Researcher: The target is a DUF2283 domain-containing protein from Actinomycetes: MRLTYDREADAAYLMVVDNIGPGEAVRQVQVPDDESAVGQFILDFDANGKLLGMEVLFASDALPASAIADAEPR

The starting design is an antibody Fv: VH: QVQLKQSGPGLVQPSQSLSITCTVSGFSPSSKRIHWVRQSPGKGLEWLGLIQSGTPPRYSPAFISRLSISEDNSKSQVFFKMNSLQADDTAIYFCAREEMDKYHIAFDYWGQGTSVTVSS VL: DIVMTQSQKFMSTTVGDRVSITCKASQNIGNRLAWYQQKPGQSPKLLIYSTSSRDTGVPDRFTGSGSGTDFTLTISNMQSEDLADYFCQQQHNPQRLTFGGGTKLEIK

The predicted pose of the binder on its target:
């Protein structure tokens, strides 16, 4: 598992697998699941329902600073 | 200077697929999110989805079942494909570059638009 | 989805006038609102972001104001090149961006 961070977008991605190929992520789930809320977490699943990774939006507000500092730059 | 140039067909028959290529220049496509937005007289502007390097694309729930966004960063290209087009998919389709701080998503540069007509 | 409402679809104006275009959000979005100008046959052009910040090159006769649910784009000293469609966009939900229906400025 590895964490990447995009400083311009303030978005992080937690990879459960080493790579996610084109079209491999077929379902996304927002947490919290509220149409009016800003979704901070998006879970990505493959066709078999296995978790591939998780995107963290507004990552500097959602993650500890030490986790962001250790993340791979994207 | 920043540019987004679009290509793709203007006339599509019902049930066929639409493919549009957005070729970007003047910035690194890996450093920015590229969004797709369409505009029709009946529905106005509608957000369709986005792509960013290193993570899966995001799709509007209304389109996720038939929309695919992909990229080739070595060619500075983003690809939009939508399947099963119907008459109410007639619109001008745009790619647009996201720019702004983390809480204020806006589109500072847009492609010229691809006018798509779905007719039998 | 956050519904963005521009209640007037058309507004008549003349050169030199002061024009105010309104946009209402279905929920509190803070200051997270953008305005776009679109002329016939052209792509939208960003005018205002974060409610009141002008994009580079936008004339100072364009001002944005408001907060929460009620927002206004004001054009002072209306010019002929300002005849266009104007759209608001909420910047609040990054996964479900939505736009107002637009307001078209027309002569008289």
């Amino acid at each position: 598992m590895r964490l990447t961070y995009d400083r311009e977008a303030d978005a992080a991605y937690l990879m459960v697998v080493d790579n996610i190929g084109p079209g491999e992520a077929v379902r996304q789930v927002q947490v919290p699941d509220d149409e009016s809320a800003v979704g901070q977490f998006i879970l990505d699943f493959d066709a078999n329902g296995k978790l591939l990774g998780m995107e963290v939006l507004f990552a500097s507000d959602a993650l500890p600073a030490s986790a962001i500092a250790d993340a791979e730059p994207r | 200077q920043v540019q987004l140039k679009q290509s793709g067909p203007g006339l599509v028959q019902p049930s066929q697929s639409l493919s549009i290529t957005c070729t970007v220049s003047g910035f690194s496509p890996s450093s920015k999110r590229i969004h797709w937005v369409r505009q029709s007289p009946g529905k106005g502007l509608e957000w369709l989805g986005l792509i960013q390097s290193g993570t899966p694309p995001r799709y509007s729930p209304a389109f996720i079942s038939r929309l695919s966004i992909s990229e080739d960063n070595s060619k500075s290209q983003v690809f939009f494909k939508m399947n099963s087009l119907q008459a109410d998919d007639t619109a001008i389709y745009f790619c647009a570059r996201e720019e702004m701080d983390k809480y204020h998503i806006a589109f500072d540069y847009w492609g010229q638009g691809t006018s798509v007509t779905v007719s039998s | 989805d956050i519904v963005m409402t521009q209640s007037q679809k058309f507004m008549s104006t003349t050169v030199g006038d002061r024009v105010s275009i309104t946009c209402k959000a279905s929920q509190n979005i803070g200051n997270r609102l953008a305005w776009y100008q679109q002329k016939p046959g052209q792509s939208p052009k960003l005018l205002i972001y974060s409610t009141s910040s002008r994009d580079t090159g936008v004339p100072d006769r364009f001002t944005g104001s408001g907060s929460g649910t009620d927002f206004t784009l004001t054009i002072s000293n209306m010019q002929s090149e300002d005849l266009a469609d104007y759209f608001c966009q909420q910047q609040h939900n990054p996964q479900r961006l939505t736009f107002g229906g637009g307001t078209k400025l027309e002569i008289k």

How does it sit?

Modeller: The structures and all effects on binding are computed predictions, not measurements. With each chain numbered sequentially, heavy-chain CDR-H2 lies across target strands bearing Y13, D44 and E55, while CDR-H3 reaches target F58 and D61. Light-chain CDR-L3 sits by target Q30.

Researcher: What does heavy-chain K32L/R58P do?

Modeller: K32 forms a salt bridge with target E8, while R58 bridges target D44 and E55 and contacts Q28 and I42. Predicted affinity falls sharply, and the binder cannot be placed reliably. Lost charge pairing is a likely cause, though either replacement could be responsible.

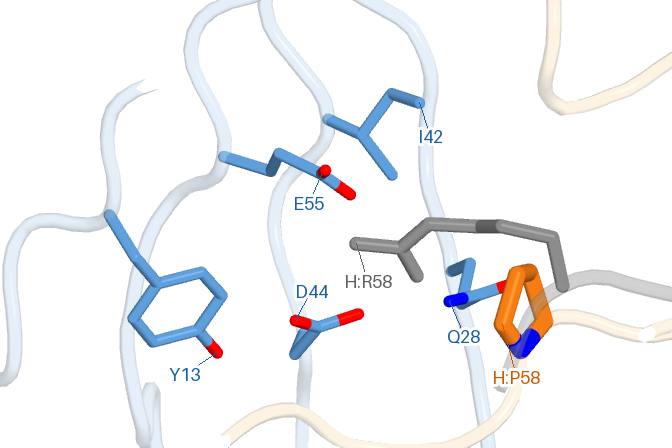
Heavy-chain R58P near target D44 and E55, with the old side chain gray, the new orange and target residues blue. Each close-up shows one of several predicted models, with close polar atoms joined by dashes; some don't hold up in repeat predictions, and the text doesn't count them.

Researcher: And heavy-chain Q52F/M100L with light-chain P94L?

Modeller: Q52 hydrogen-bonds to target E55, M100 has no stable partner, and P94 rests against target F58. Predicted binding is essentially unchanged. In a shifted pose, F52 meets target D6, A9, A11 and R74, L100 meets A9, and L94 reaches Q30 and Q40. Lost contacts with target Q28 may offset these gains.

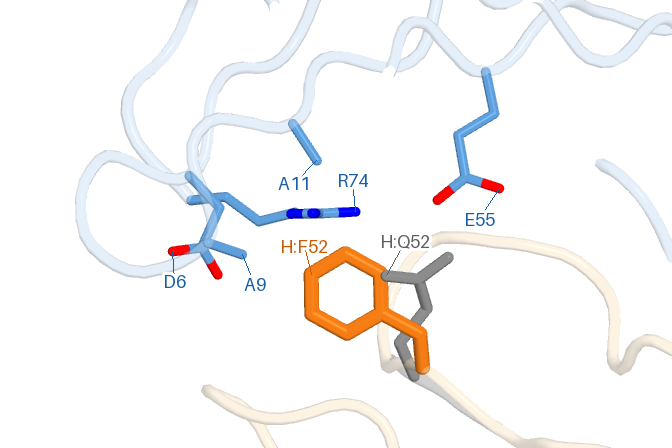
Heavy-chain Q52F among target D6, A9, A11, E55 and R74.

Researcher: What about heavy-chain S31G/Y103D?

Modeller: S31 grazes target E8, and Y103 touches target F58 and hydrogen-bonds to D61. The design scores about level with the start. D103 loses those contacts, but light-chain R32 meets target F58, perhaps compensating.

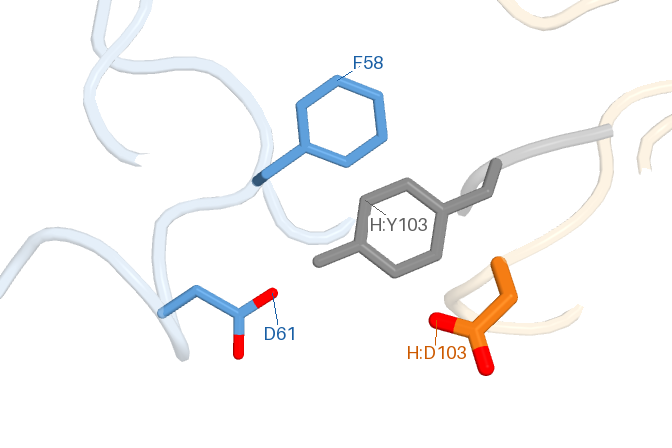
Heavy-chain Y103D beside target F58 and D61.

Researcher: How does heavy-chain P57A/Y59D fare?

Modeller: P57 brushes target Q28, to which the Y59 backbone hydrogen-bonds. This is a poorer predicted binder, with an uncertain placement. The loop may lose its shape, or aspartate may suit this acidic target poorly.

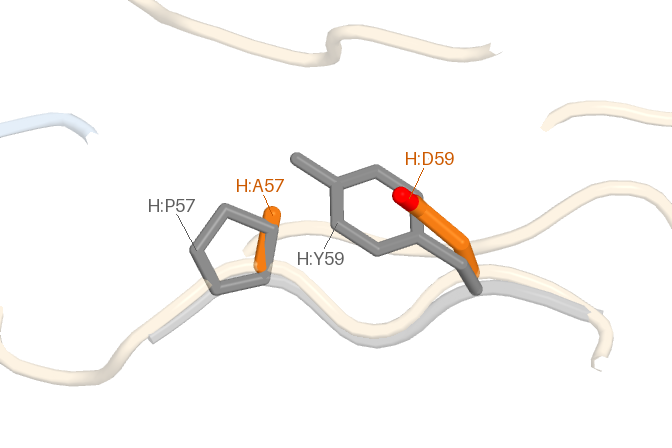
Heavy-chain P57A/Y59D, with no target residue close enough to draw.

Researcher: Take heavy-chain R33A with light-chain Q27V/R96K.

Modeller: R33 pairs with target E55, Q27 hydrogen-bonds to the target S36 backbone, and R96 skims target E35. Predicted affinity holds roughly steady. A33 and V27 disengage, while K96 pairs with target D33, so the lost bonds seem dispensable or compensated.

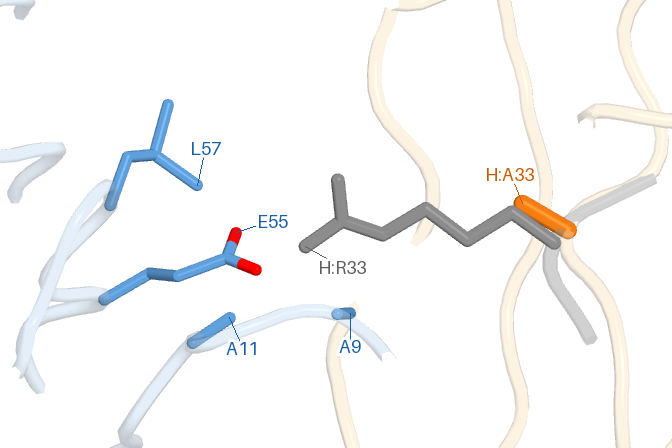
Heavy-chain R33A near target A9, A11, E55 and L57.

Researcher: And heavy-chain R33I/P56N?

Modeller: R33 bridges target E55, and P56 nestles among target Y13, I20, A25 and D44. Predicted binding is greatly reduced, leaving no dependable pose. Since a design with R33A is tolerated, suspicion falls on losing proline's rigid, nonpolar ring, although isoleucine could also fit badly.

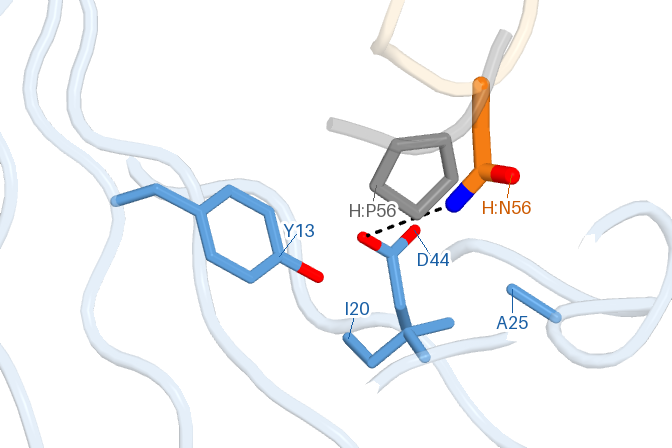
Heavy-chain P56N among target Y13, I20, A25 and D44.

Researcher: What happens with light-chain N93R/Q95T?

Modeller: N93 grazes target A37, while Q95 hydrogen-bonds to target Q30 and touches I42 and L57. The design scores about the same as the start. Both new residues make only glancing contacts, suggesting that the glutamine's bond is not essential.

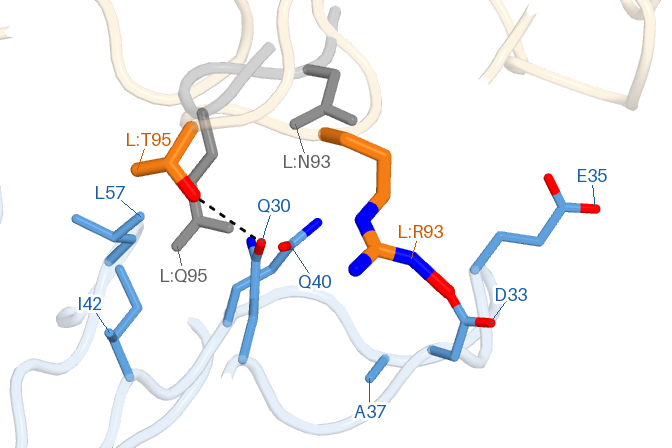
Light-chain N93R/Q95T near target Q30, A37, I42 and L57.

Researcher: What about heavy-chain P56F/R58F?

Modeller: P56 occupies the patch by target Y13, and R58 pairs with target D44 and E55. Predicted affinity falls steeply, and no trustworthy pose emerges. Phenylalanine may be too bulky for the first site, and it cannot supply the charge at the second.

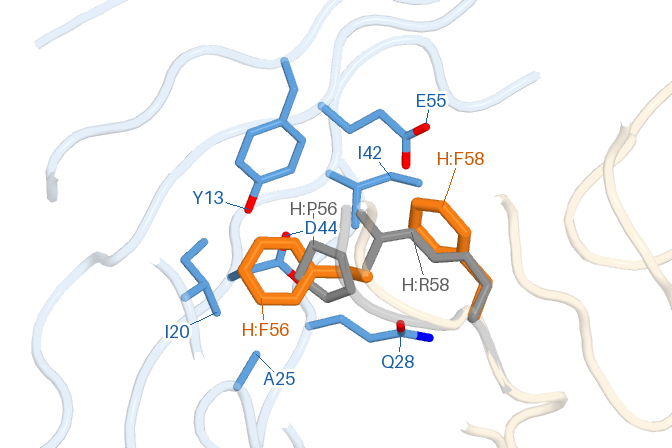
Heavy-chain P56F/R58F laid onto the earlier pose, near target Y13, D44 and E55.

Researcher: And heavy-chain S31T/R58K/Y59K?

Modeller: S31 skims target E8, R58 bridges the two acids, and the Y59 backbone bonds to target Q28. The design scores far below the start, with its placement unresolved. Lysine keeps the charge, so arginine's reach and broad guanidinium group may matter, but the other replacements cloud that inference.

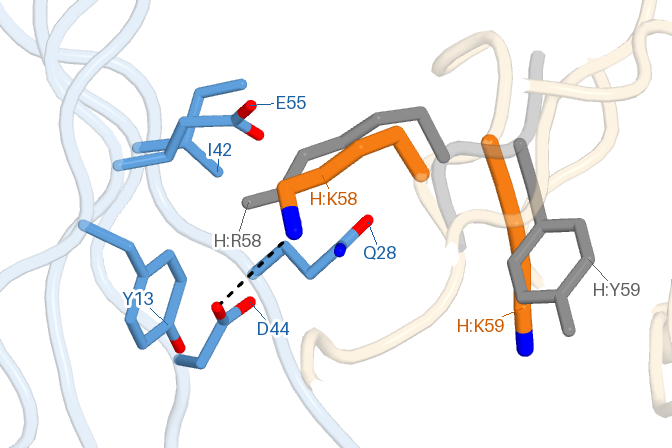
Heavy-chain R58K/Y59K near target Q28, D44 and E55.

Researcher: How about light-chain H92Y/Q95G?

Modeller: H92 rests on target V38, and Q95 contacts target Q30, I42 and L57. Predicted binding hardly changes. Y92 makes faint contacts and G95 no lasting ones, but light-chain N93 now hydrogen-bonds to target Q30, possibly standing in.

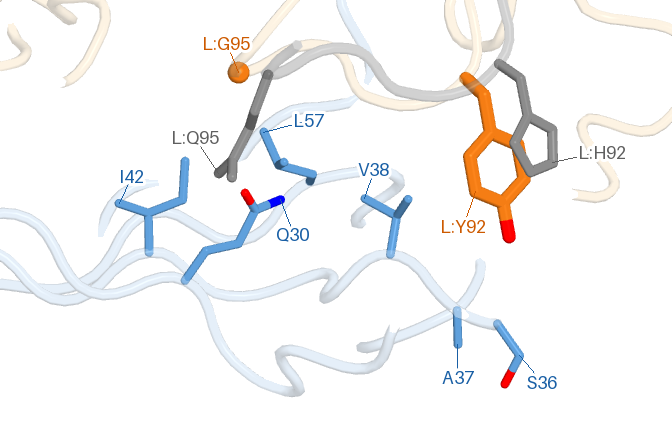
Light-chain H92Y/Q95G near target Q30, V38, I42 and L57.

Researcher: Take heavy-chain T55I/K102R with light-chain Q95V.

Modeller: T55 touches target Y13, K102 touches target D10 and bonds to S60, and Q95 bonds to target Q30. Predicted binding is improved, making this the current lead. The pose shifts, and R102 forms salt bridges with target D10 and D61. I55 lies against target Y13 and E55, and V95 against target Q28 and I42. Charge pairing and nonpolar packing may together outweigh the hydrogen bonds lost at target Q28.

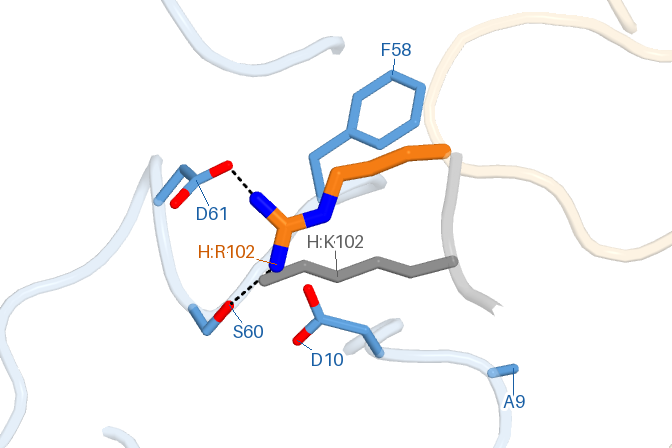
Heavy-chain K102R near target D10, F58, S60 and D61.

Researcher: On that lead, what does heavy-chain S30T with light-chain P94L do?

Modeller: S30 has no regular partner, and P94 now sits against target I42 and L57. Predicted affinity rises, and both replacements carry forward. T30 grazes target D6, L94 contacts target Q30 with a backbone hydrogen bond, and heavy-chain S31 bonds to target E8. Leucine frees a backbone NH that proline lacks, which may help, though the earlier design containing P94L shows no gain.

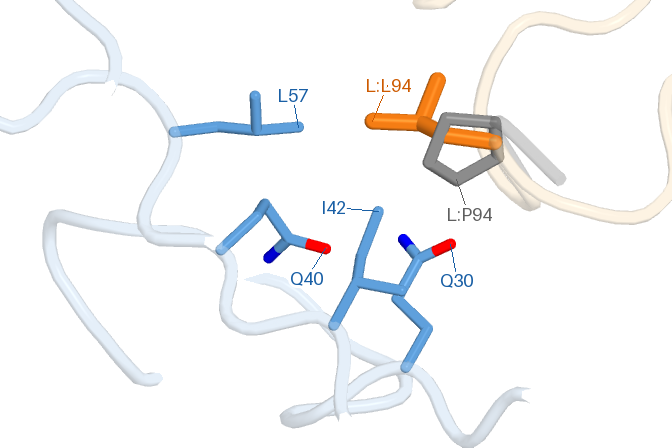
Light-chain P94L near target Q30, Q40, I42 and L57.

Researcher: And heavy-chain S53T with light-chain H92Y?

Modeller: The S53 and H92 backbones bond to target R74 and Q30 respectively, and H92 also bonds to target D33. This scores about level with the current lead. The D33 bond goes, but both backbone bonds survive, which may suffice.

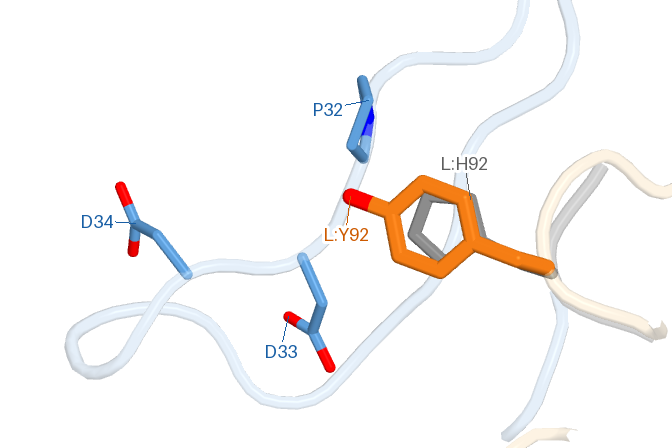
Light-chain H92Y beside target P32, D33 and D34.

Researcher: What about heavy-chain G54M/R58H/R102T?

Modeller: G54 skims target Y13 and R74, R58 pairs with target D44 and E55, and R102 with target D10 and D61. The result is a much poorer predicted binder. M54 meets target R74 and H58 still touches target Q28 and I42, but both arginines' salt bridges vanish, probably explaining the drop.

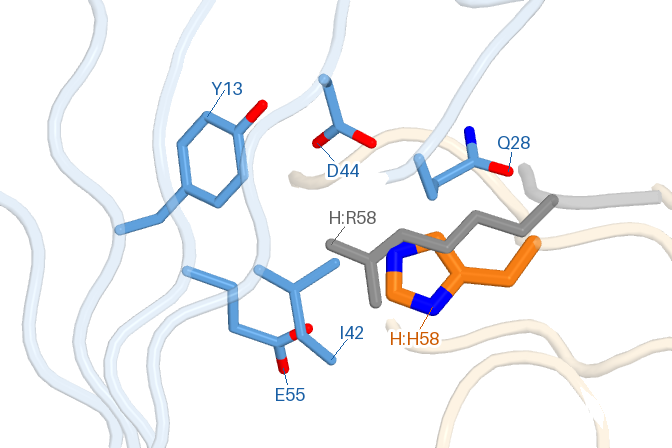
Heavy-chain R58H near target Q28, I42, D44 and E55.

Researcher: How does heavy-chain R33L/P56N fare?

Modeller: R33 still bridges target E55, and P56 touches target Y13, I20, A25 and D44. Predicted binding is strongly reduced. The pose moves, L33 disengages, and N56 keeps only target Y13 while adding a backbone bond to E55. Bonds to target E8 and R74 also go, suggesting that proline helps seat the heavy chain.

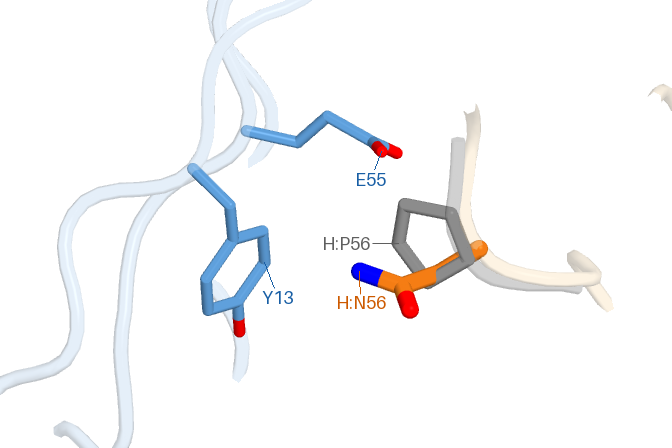
Heavy-chain P56N near target Y13 and E55, with the old binder laid onto the new pose.

Researcher: And heavy-chain Y103D with light-chain R32Y?

Modeller: Y103 bonds to target D61, while R32 brushes target E35, Q40 and F58. Predicted affinity stays about the same. D103 loses contact and Y32 only grazes target F58, so neither position seems to carry much here.

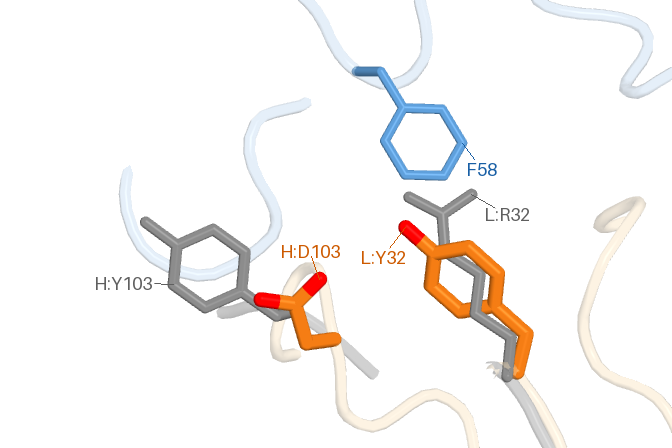
Light-chain R32Y and heavy-chain Y103D near target F58, with the old binder laid onto the new pose.

Researcher: What does heavy-chain Q52F/S53T do?

Modeller: Q52 now hydrogen-bonds to target D6, and the S53 backbone to target R74. The design scores above the current lead and replaces it. F52 covers target A9 and A11, T53 keeps the backbone bond, and light-chain R32 settles against target E35. The ring plausibly suits those small nonpolar residues, but each replacement also appears in a design with no gain, so context seems to matter.

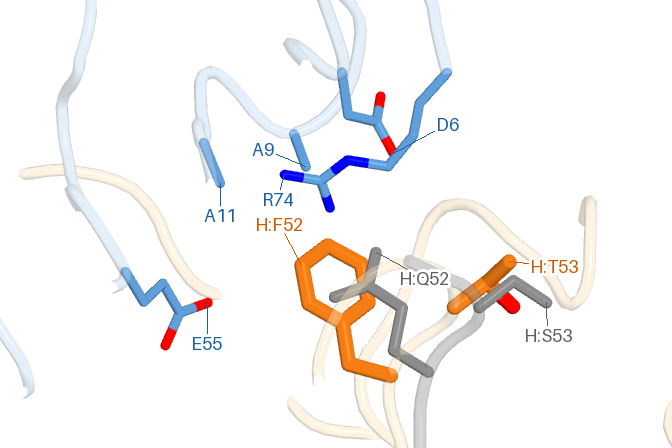
Heavy-chain Q52F/S53T near target D6, A9, A11 and R74.

Researcher: And light-chain R32Y/H92Y?

Modeller: Both residues now touch target E35, and H92 hydrogen-bonds to target D33, E35 and, through its backbone, Q30. Predicted affinity falls. Of these contacts only the backbone bond remains. Both tyrosines are tolerated in earlier designs, so the cost may come from losing the newly engaged E35.

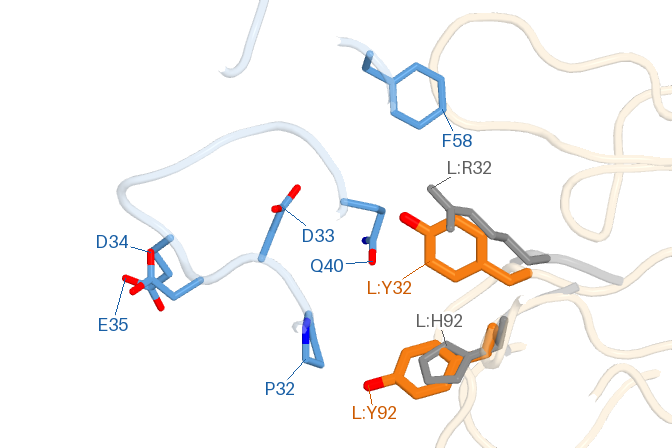
Light-chain R32Y/H92Y near target D33, E35, Q40 and F58.

Researcher: Which design is best overall?

Modeller: The one with heavy-chain S30T/Q52F/S53T/T55I/K102R and light-chain P94L/Q95V. It is a far better predicted binder than the start, with a confidently modelled interface: VH: QVQLKQSGPGLVQPSQSLSITCTVSGFSPTSKRIHWVRQSPGKGLEWLGLIFTGIPPRYSPAFISRLSISEDNSKSQVFFKMNSLQADDTAIYFCAREEMDRYHIAFDYWGQGTSVTVSS VL: DIVMTQSQKFMSTTVGDRVSITCKASQNIGNRLAWYQQKPGQSPKLLIYSTSSRDTGVPDRFTGSGSGTDFTLTISNMQSEDLADYFCQQQHNLVRLTFGGGTKLEIK

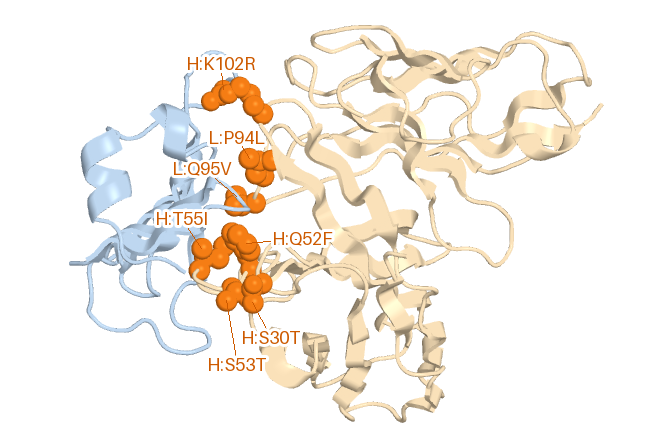
The final complex, with the target pale blue, the binder pale orange and side chains that differ from the start as orange spheres.

Researcher: What does this target want from a binder?

Modeller: The predictions favor positive charge against its acids, with nonpolar packing alongside, though no replacement is tested alone. The core appears to be heavy-chain R58, bridging target D44 and E55, and compact heavy-chain P56 against target Y13, I20 and A25. Around them, they favor heavy-chain arginine at 102 near target D61, an aromatic ring at 52 over target A9 and A11, and isoleucine at 55 on target Y13.

On the light chain, they favor leucine at 94 by target Q30, valine at 95 against target Q28 and I42, and keeping R32 and H92 once these engage target E35. Above all, avoid replacing heavy-chain P56 or R58: every design that does so, even with lysine at 58, is a far poorer predicted binder.